The target is the (S)-ureidoglycine aminohydrolase cupin domain-containing protein from Alphaproteobacteria.

Target sequence: MDALYFYDVTKLGTPEPGAPVPDRVVEGAPTNKTWEIEVTPDGSVSTGIWEVQGGAWRVVKETWEFCTIIEGESELIEDGKEPRRITVGDSFIMRPGHSYIWRVITPTKKIYVIREDV

Starting minibinder, the first working design: SLTGEEIKERARELLSKQAYENVVAAKRAVVRYLKRLAGPNAKIELKSKKIDGKYVTFVVQVDDNEFKVVFKLMENMNWVFESIEVRKV

Predicted structure:
Amino acid sequence: MDALYFYDVTKLGTPEPGAPVPDRVVEGAPTNKTWEIEVTPDGSVSTGIWEVQGGAWRVVKETWEFCTIIEGESELIEDGKEPRRITVGDSFIMRPGHSYIWRVITPTKKIYVIREDV
Amino acid sequence: SLTGEEIKERARELLSKQAYENVVAAKRAVVRYLKRLAGPNAKIELKSKKIDGKYVTFVVQVDDNEFKVVFKLMENMNWVFESIEVRKV
Repeated sequence: MDALYFYDVTKLGTPEPGAPVPDRVVEGAPTNKTWEIEVTPDGSVSTGIWEVQGGAWRVVKETWEFCTIIEGESELIEDGKEPRRITVGDSFIMRPGHSYIWRVITPTKKIYVIREDV
Repeated sequence: SLTGEEIKERARELLSKQAYENVVAAKRAVVRYLKRLAGPNAKIELKSKKIDGKYVTFVVQVDDNEFKVVFKLMENMNWVFESIEVRKV
């Protein structure tokens, strides 16, 4: 097993397609793609690349996640707060037990690391 | 500690409460609930994932129990829990 792995969007395989559950969609018909690159043997930590386009939905986080935007633009909208724009180079943490709206401005891609909180 | 059959029945209840947005989310839920139910010292391993038509099957070993968990793909691209079985290995 190599000591290092370097993310390369030009070498991704076939993604897993998906879409937010209908009750959480607030605009359009958002769809997403996930490239799961690595998962620890016990499944507690995973990392990969995720892409979304086509609308807005309510994110309901059950996991801890760190991510960095690598393409496109979106907004994150907490209830009662001004939208926060996110674009290439932005990094943030999505904590478990919270929800907010993700609105896609242009197709948005991120590298993520997710940890199960159990 | 819970038996394999007790883990199966509780996992059935938890997995059936919601739909999952993609195969990766369904897989995460399977591992999450089986690990939570089996306890912090349990040895867990995802043995396989197989998609066949509108079904995905995960085989997960938890200590000496093997769980086979099936989800069905719905028209809205979401996956819904179908079944779980356990056997001792």

All structures and binding outcomes here are computed predictions, with no experimental measurements behind them.

The binder's N78, on strand 4, hydrogen-bonds to the backbone of target A19 and rests against V21. Is the N78F mutant better, worse or tied?

Prediction: Worse, so N78 stays. The ring lies against target P20, V21 and P22, but the hydrogen bond is gone, as is the backbone bond from binder E21 to target A19. Added nonpolar contact apparently cannot replace these bonds to the target loop.

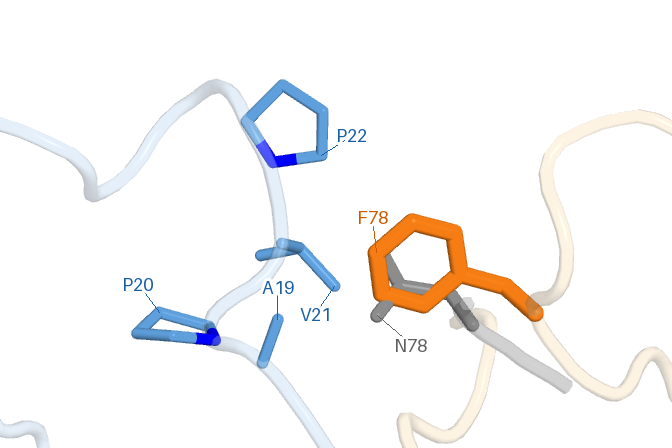
N78F beside target A19, P20, V21 and P22, with the old side chain gray, the new one orange and target residues blue. Only one of the repeated predictions is pictured each time, with dashes for its possible hydrogen bonds; the description keeps to bonds found in a majority of the models.

Binder N65, on strand 3, makes no lasting contact with the target. If N65L were made, would binding suffer?

Prediction: No, it would hold steady. Leucine does not engage the target either, which probably explains the tie. The working design keeps N65.

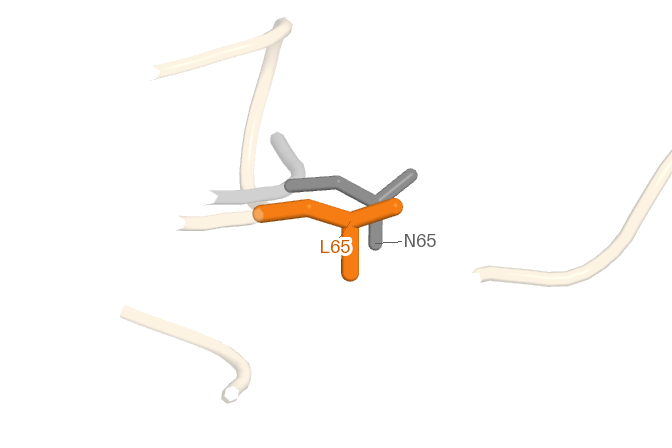
N65L, with no target residue near enough to draw.

Binder I44, on strand 1, sits against target D42. How does I44V compare with the working design?

Prediction: It probably matches it, and I44 stays. The shorter valine only grazes target P41 and D42, suggesting that the original contact contributes little.

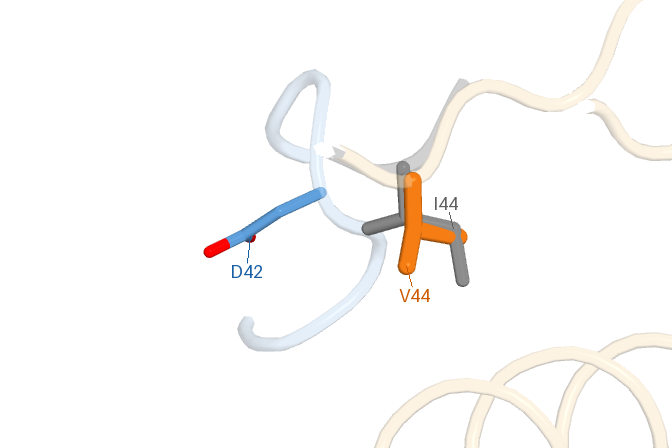
I44V beside target D42.

In a binder loop, N76 brushes target A19 and P22. After N76D, does the binder attach better?

Prediction: No, about as before. Aspartate settles against target P22, but neither this contact nor the new charge brings an evident gain. The edit is not kept.

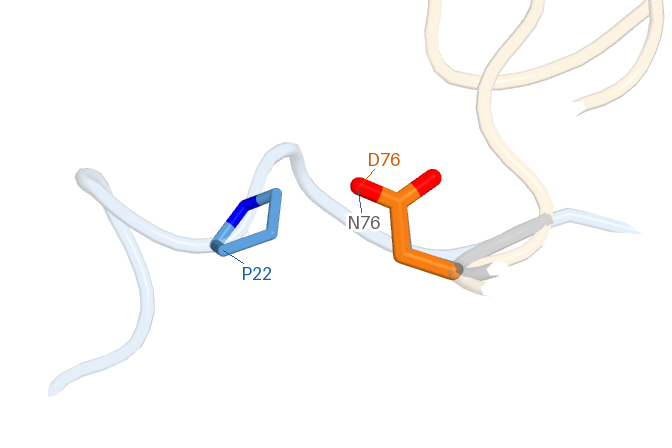
N76D beside target P22.

Binder I51, on strand 1, just reaches target E16. Is the I51V mutant at least as good as the working design?

Prediction: Yes, it matches it. Valine has no lasting target contact, but there was probably little to lose. I51 remains.

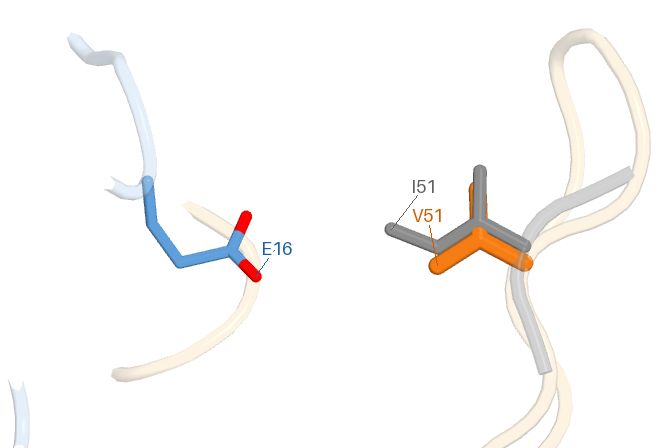
I51V near target E16.

Binder M77, on strand 4, lies along target P17, G18 and A19. Does M77L rate as better, worse or a tie?

Prediction: Better, and M77L enters the working design. Leucine keeps contact with target G18 and A19, while binder R28 loses its salt bridge to target E36. The contacts do not explain the gain, though a less flexible nonpolar side chain may be easier to hold in place.

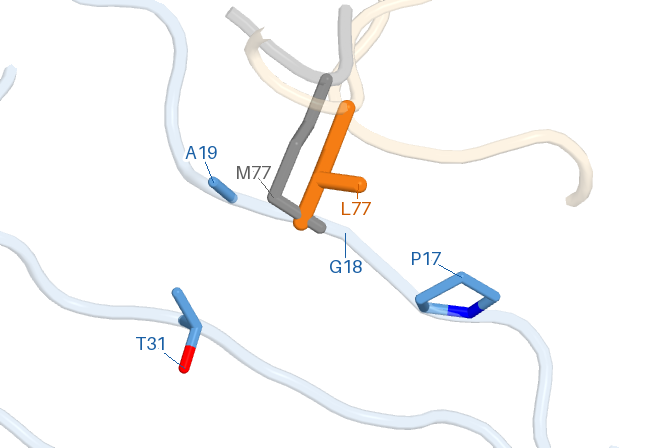
M77L among target P17, G18, A19 and T31.

Binder L77 now rests on target G18 and A19. Would L77S hurt binding?

Prediction: Yes, binding would suffer, so L77 stays. Serine only skims target G18, and polar contacts gained elsewhere do not make up the difference. It is probably too small and polar to cover this stretch as leucine or methionine does.

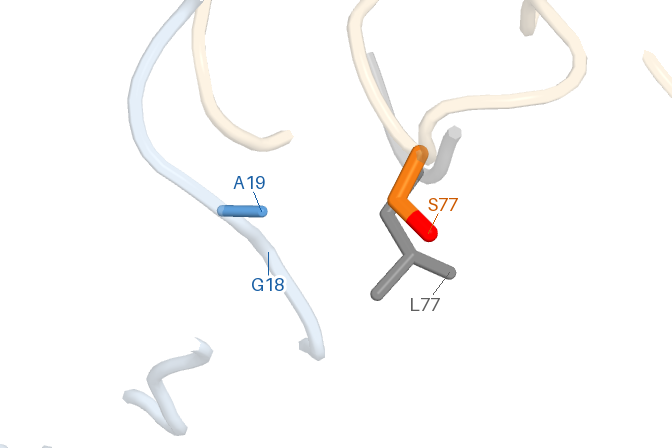
L77S beside target G18 and A19.

On helix 2, binder R32 forms salt bridges with target E62 and E116. How does R32F fare against the working design?

Prediction: It probably outperforms it, and R32F is carried forward. Phenylalanine makes no lasting target contact, but binder R28 now pairs with target E62 and touches E116. Binder N22 loses its hydrogen bond to target T34, and binder V24 loosens from target E16 and T34. The benefit may be indirect, through a change in how the helix sits.

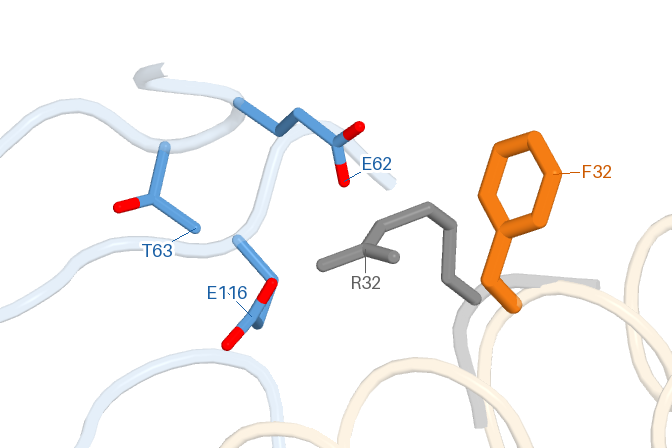
R32F near target E62, T63 and E116.

Binder N78 still hydrogen-bonds to the backbone of target A19 and touches V21. Does the N78Q mutant attach more tightly?

Prediction: No, it attaches less well, and N78 stays. Glutamine bonds to the backbone of target A19 and P20 and meets P22, but binder L77 loses its backbone bond to target A19. As with phenylalanine, a side chain larger than asparagine seems to disturb neighboring backbone pairing.

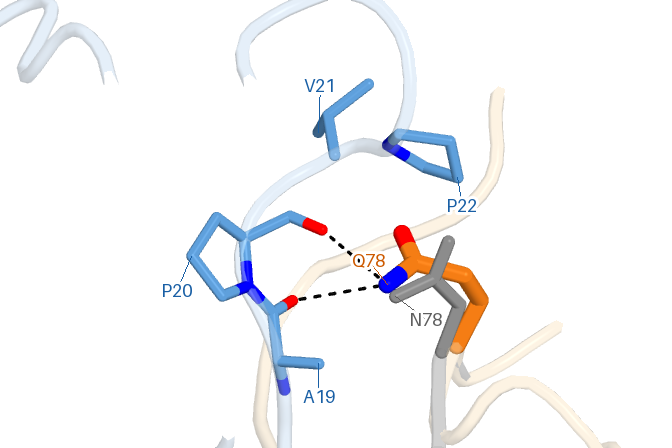
N78Q beside target A19, P20, V21 and P22.

Binder L73, on strand 3, presses against target P17. Does L73E at least equal the working design?

Prediction: No, it falls far short and is dropped. Glutamate makes no lasting target contact. Binder N22 and V24 regain their earlier contacts, but binder R28 loses target E62, and binder L46 loses its backbone bond to target P41. A charge is probably costly where leucine covered a nonpolar proline ring.

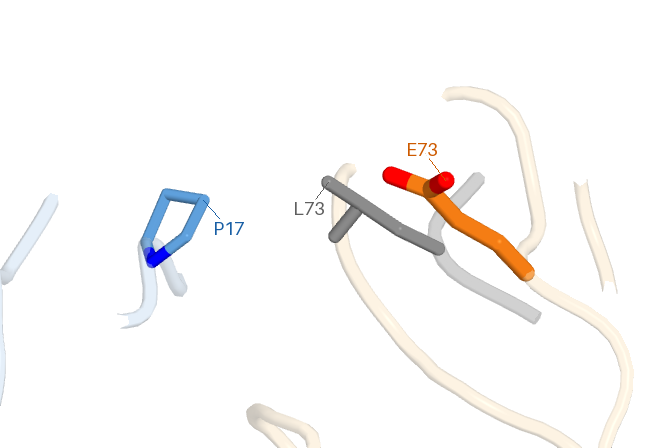
L73E near target P17.

Binder V24, on helix 2, lightly touches target E16, T34, E36, S46 and Y112. Which label fits V24P: better, worse or tie?

Prediction: Tie, and V24 stays. Proline sits against target T34, while binder R28 lets go of target E62. Proline often disrupts helices, but may be tolerated this close to the start of one.

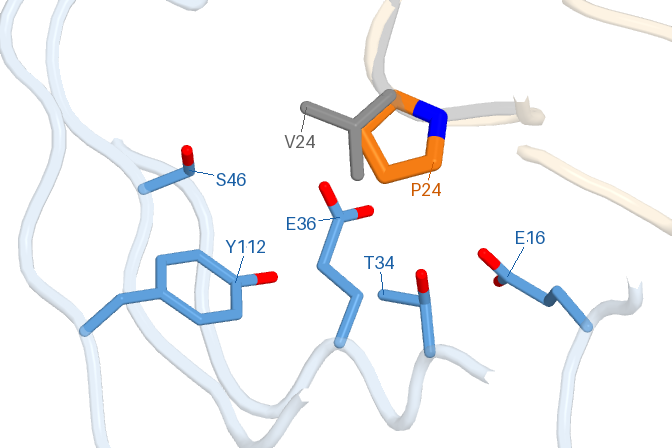
V24P among target E16, T34, E36, S46 and Y112.

In a binder loop, the backbone of E21 hydrogen-bonds to the backbone of target A19. Would binding suffer with E21I?

Prediction: Yes, severely, so E21 stays. The mutant cannot be placed reliably on the target, leaving no contacts to explain the loss. One possibility is that isoleucine, branched close to the backbone, disfavors the loop shape this bond needs.

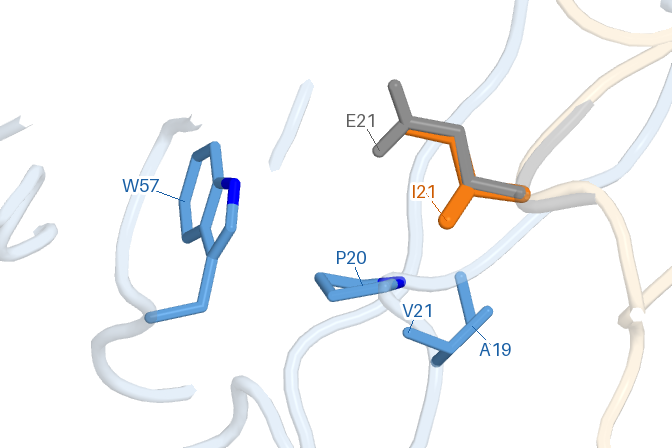
E21I laid onto the working design's pose, near target A19, P20, V21 and W57.

Binder E45, on strand 1, grazes target P41 and D42. How does E45K measure up to the working design?

Prediction: It probably performs about the same. Lysine brushes only target P41 and forms no salt bridge with D42, which may be why reversing the charge achieves little. E45 is retained.

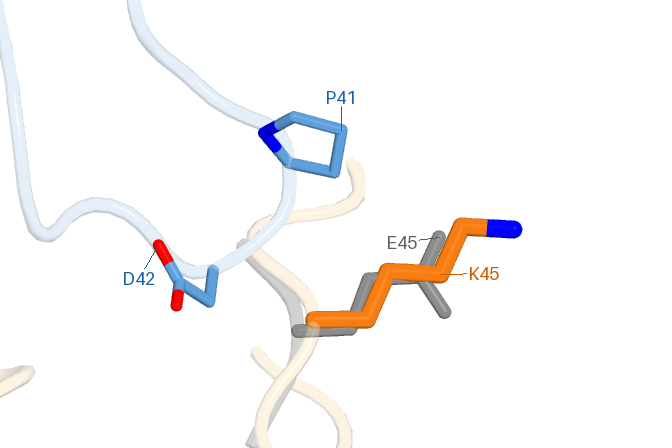
E45K beside target P41 and D42.

Binder I44 now makes only faint contact with target P41 and D42. Does I44M improve attachment?

Prediction: No, it is much as before. Methionine touches the same pair just as lightly, though binder L46 gains contact with target G43. Together with the valine mutant, this suggests a tolerant position at the edge of the interface. I44 stays.

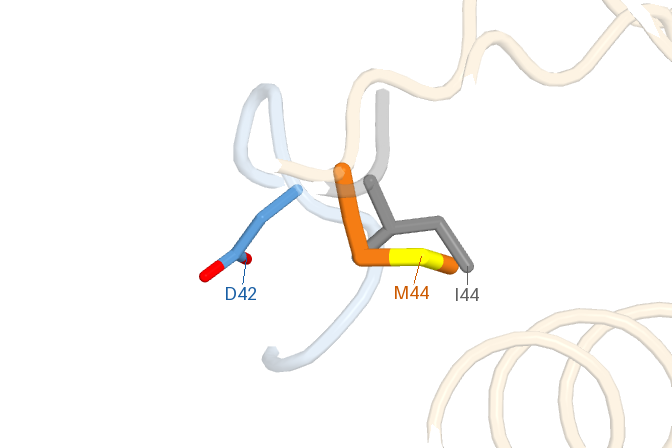
I44M beside target D42.

Binder V23, on helix 2, leans on target E16. With the working design as the bar, does V23H clear it?

Prediction: Yes, it draws level, but is not adopted. Histidine touches target E16 and T34, and binder V24 and L77 gain contacts. These may be offset by the salt bridges lost from binder R28 to target E62 and from binder K49 to target E16.

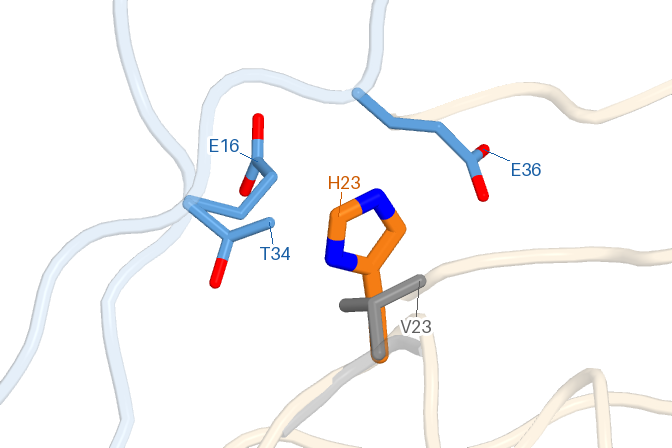
V23H beside target E16, T34 and E36.

Binder V23 therefore still lies against target E16. Is V23K better, worse or tied?

Prediction: Far worse, and V23 stays. Lysine keeps the contact with target E16 and adds a salt bridge to it, so the contacts do not explain the drop. Pairing opposite charges is no guarantee of a gain.

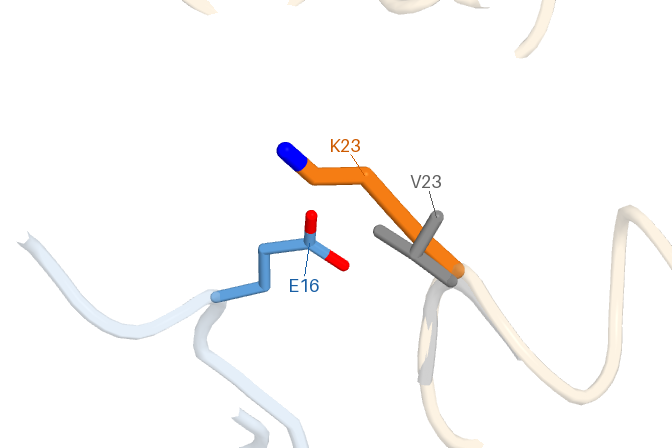
V23K beside target E16.

Binder R28, on helix 2, touches target E62, T63 and E116, forms salt bridges with both glutamates and hydrogen-bonds to the E62 backbone. Where does R28K stand against the working design?

Prediction: Probably level with it, so the edit is not kept. Lysine touches target T63 and E116 without those polar bonds, and binder V31 gains contact with target V118. The arginine's salt bridges seem to add little overall.

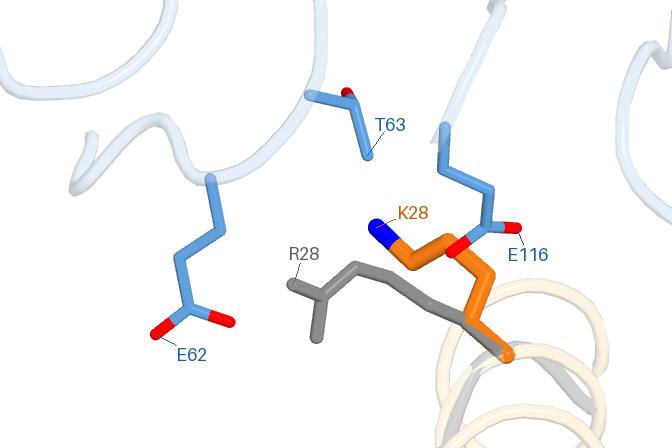
R28K beside target E62, T63 and E116.

Binder R28 retains its contacts with target E62, T63 and E116. Is the R28F mutant at least as good as the working design?

Prediction: Yes, it surpasses it, and R28F is kept. The ring nestles among target S44, V45, S46, T63, I114 and E116. Binder K27 trades its salt bridge with target E36 for contact with V39, binder K35 pairs with target E116, and binder L46 meets target G43. Covering this partly nonpolar patch with a ring is probably worth more than what arginine or lysine offers.

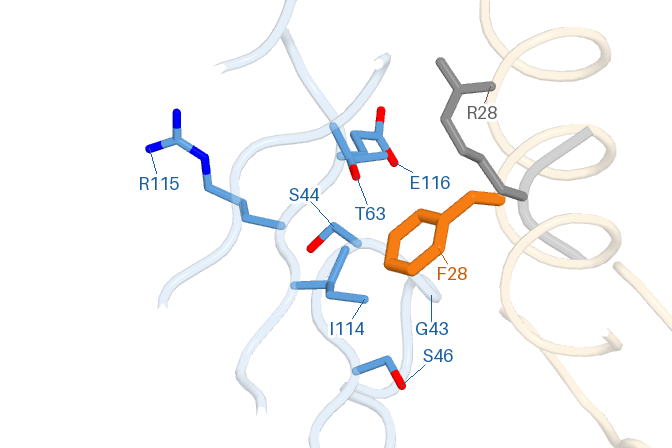
R28F among target G43, S44, S46, T63, I114, R115 and E116.

The best design overall carries M77L, R32F and R28F, and is predicted to bind far better than the start.

Final sequence: SLTGEEIKERARELLSKQAYENVVAAKFAVVFYLKRLAGPNAKIELKSKKIDGKYVTFVVQVDDNEFKVVFKLMENLNWVFESIEVRKV

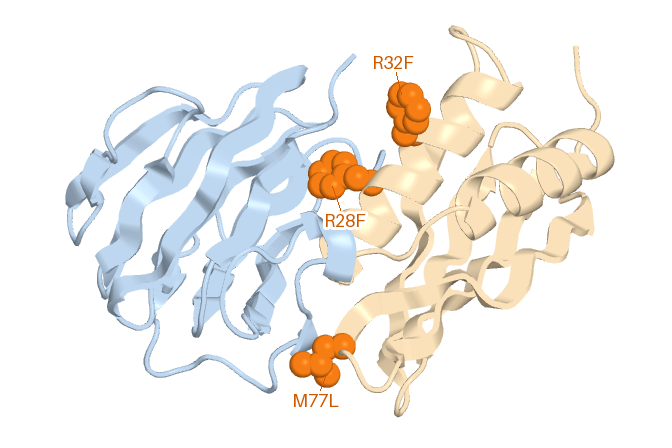
The final complex, with the target pale blue, the binder pale orange and the side chains changed by R28F, R32F and M77L as orange spheres.

Against this target, the predictions favor a binder that covers two areas. Along target P17 to V21, they favor leucine at binder positions 73 and 77, a compact hydrogen-bonding asparagine at 78, and intact backbone bonds from binder E21 and L77 to target A19. At the patch around target V45, T63 and I114, they favor an aromatic ring at binder position 28. Phenylalanine is also preferred to arginine at 32, despite the target's nearby glutamates.

The predictions argue against a negative charge at binder position 73, a small polar residue at 77, larger side chains at 78, isoleucine at 21 and lysine at 23. The edits tried at 24, 44, 45, 51, 65 and 76 make little predicted difference.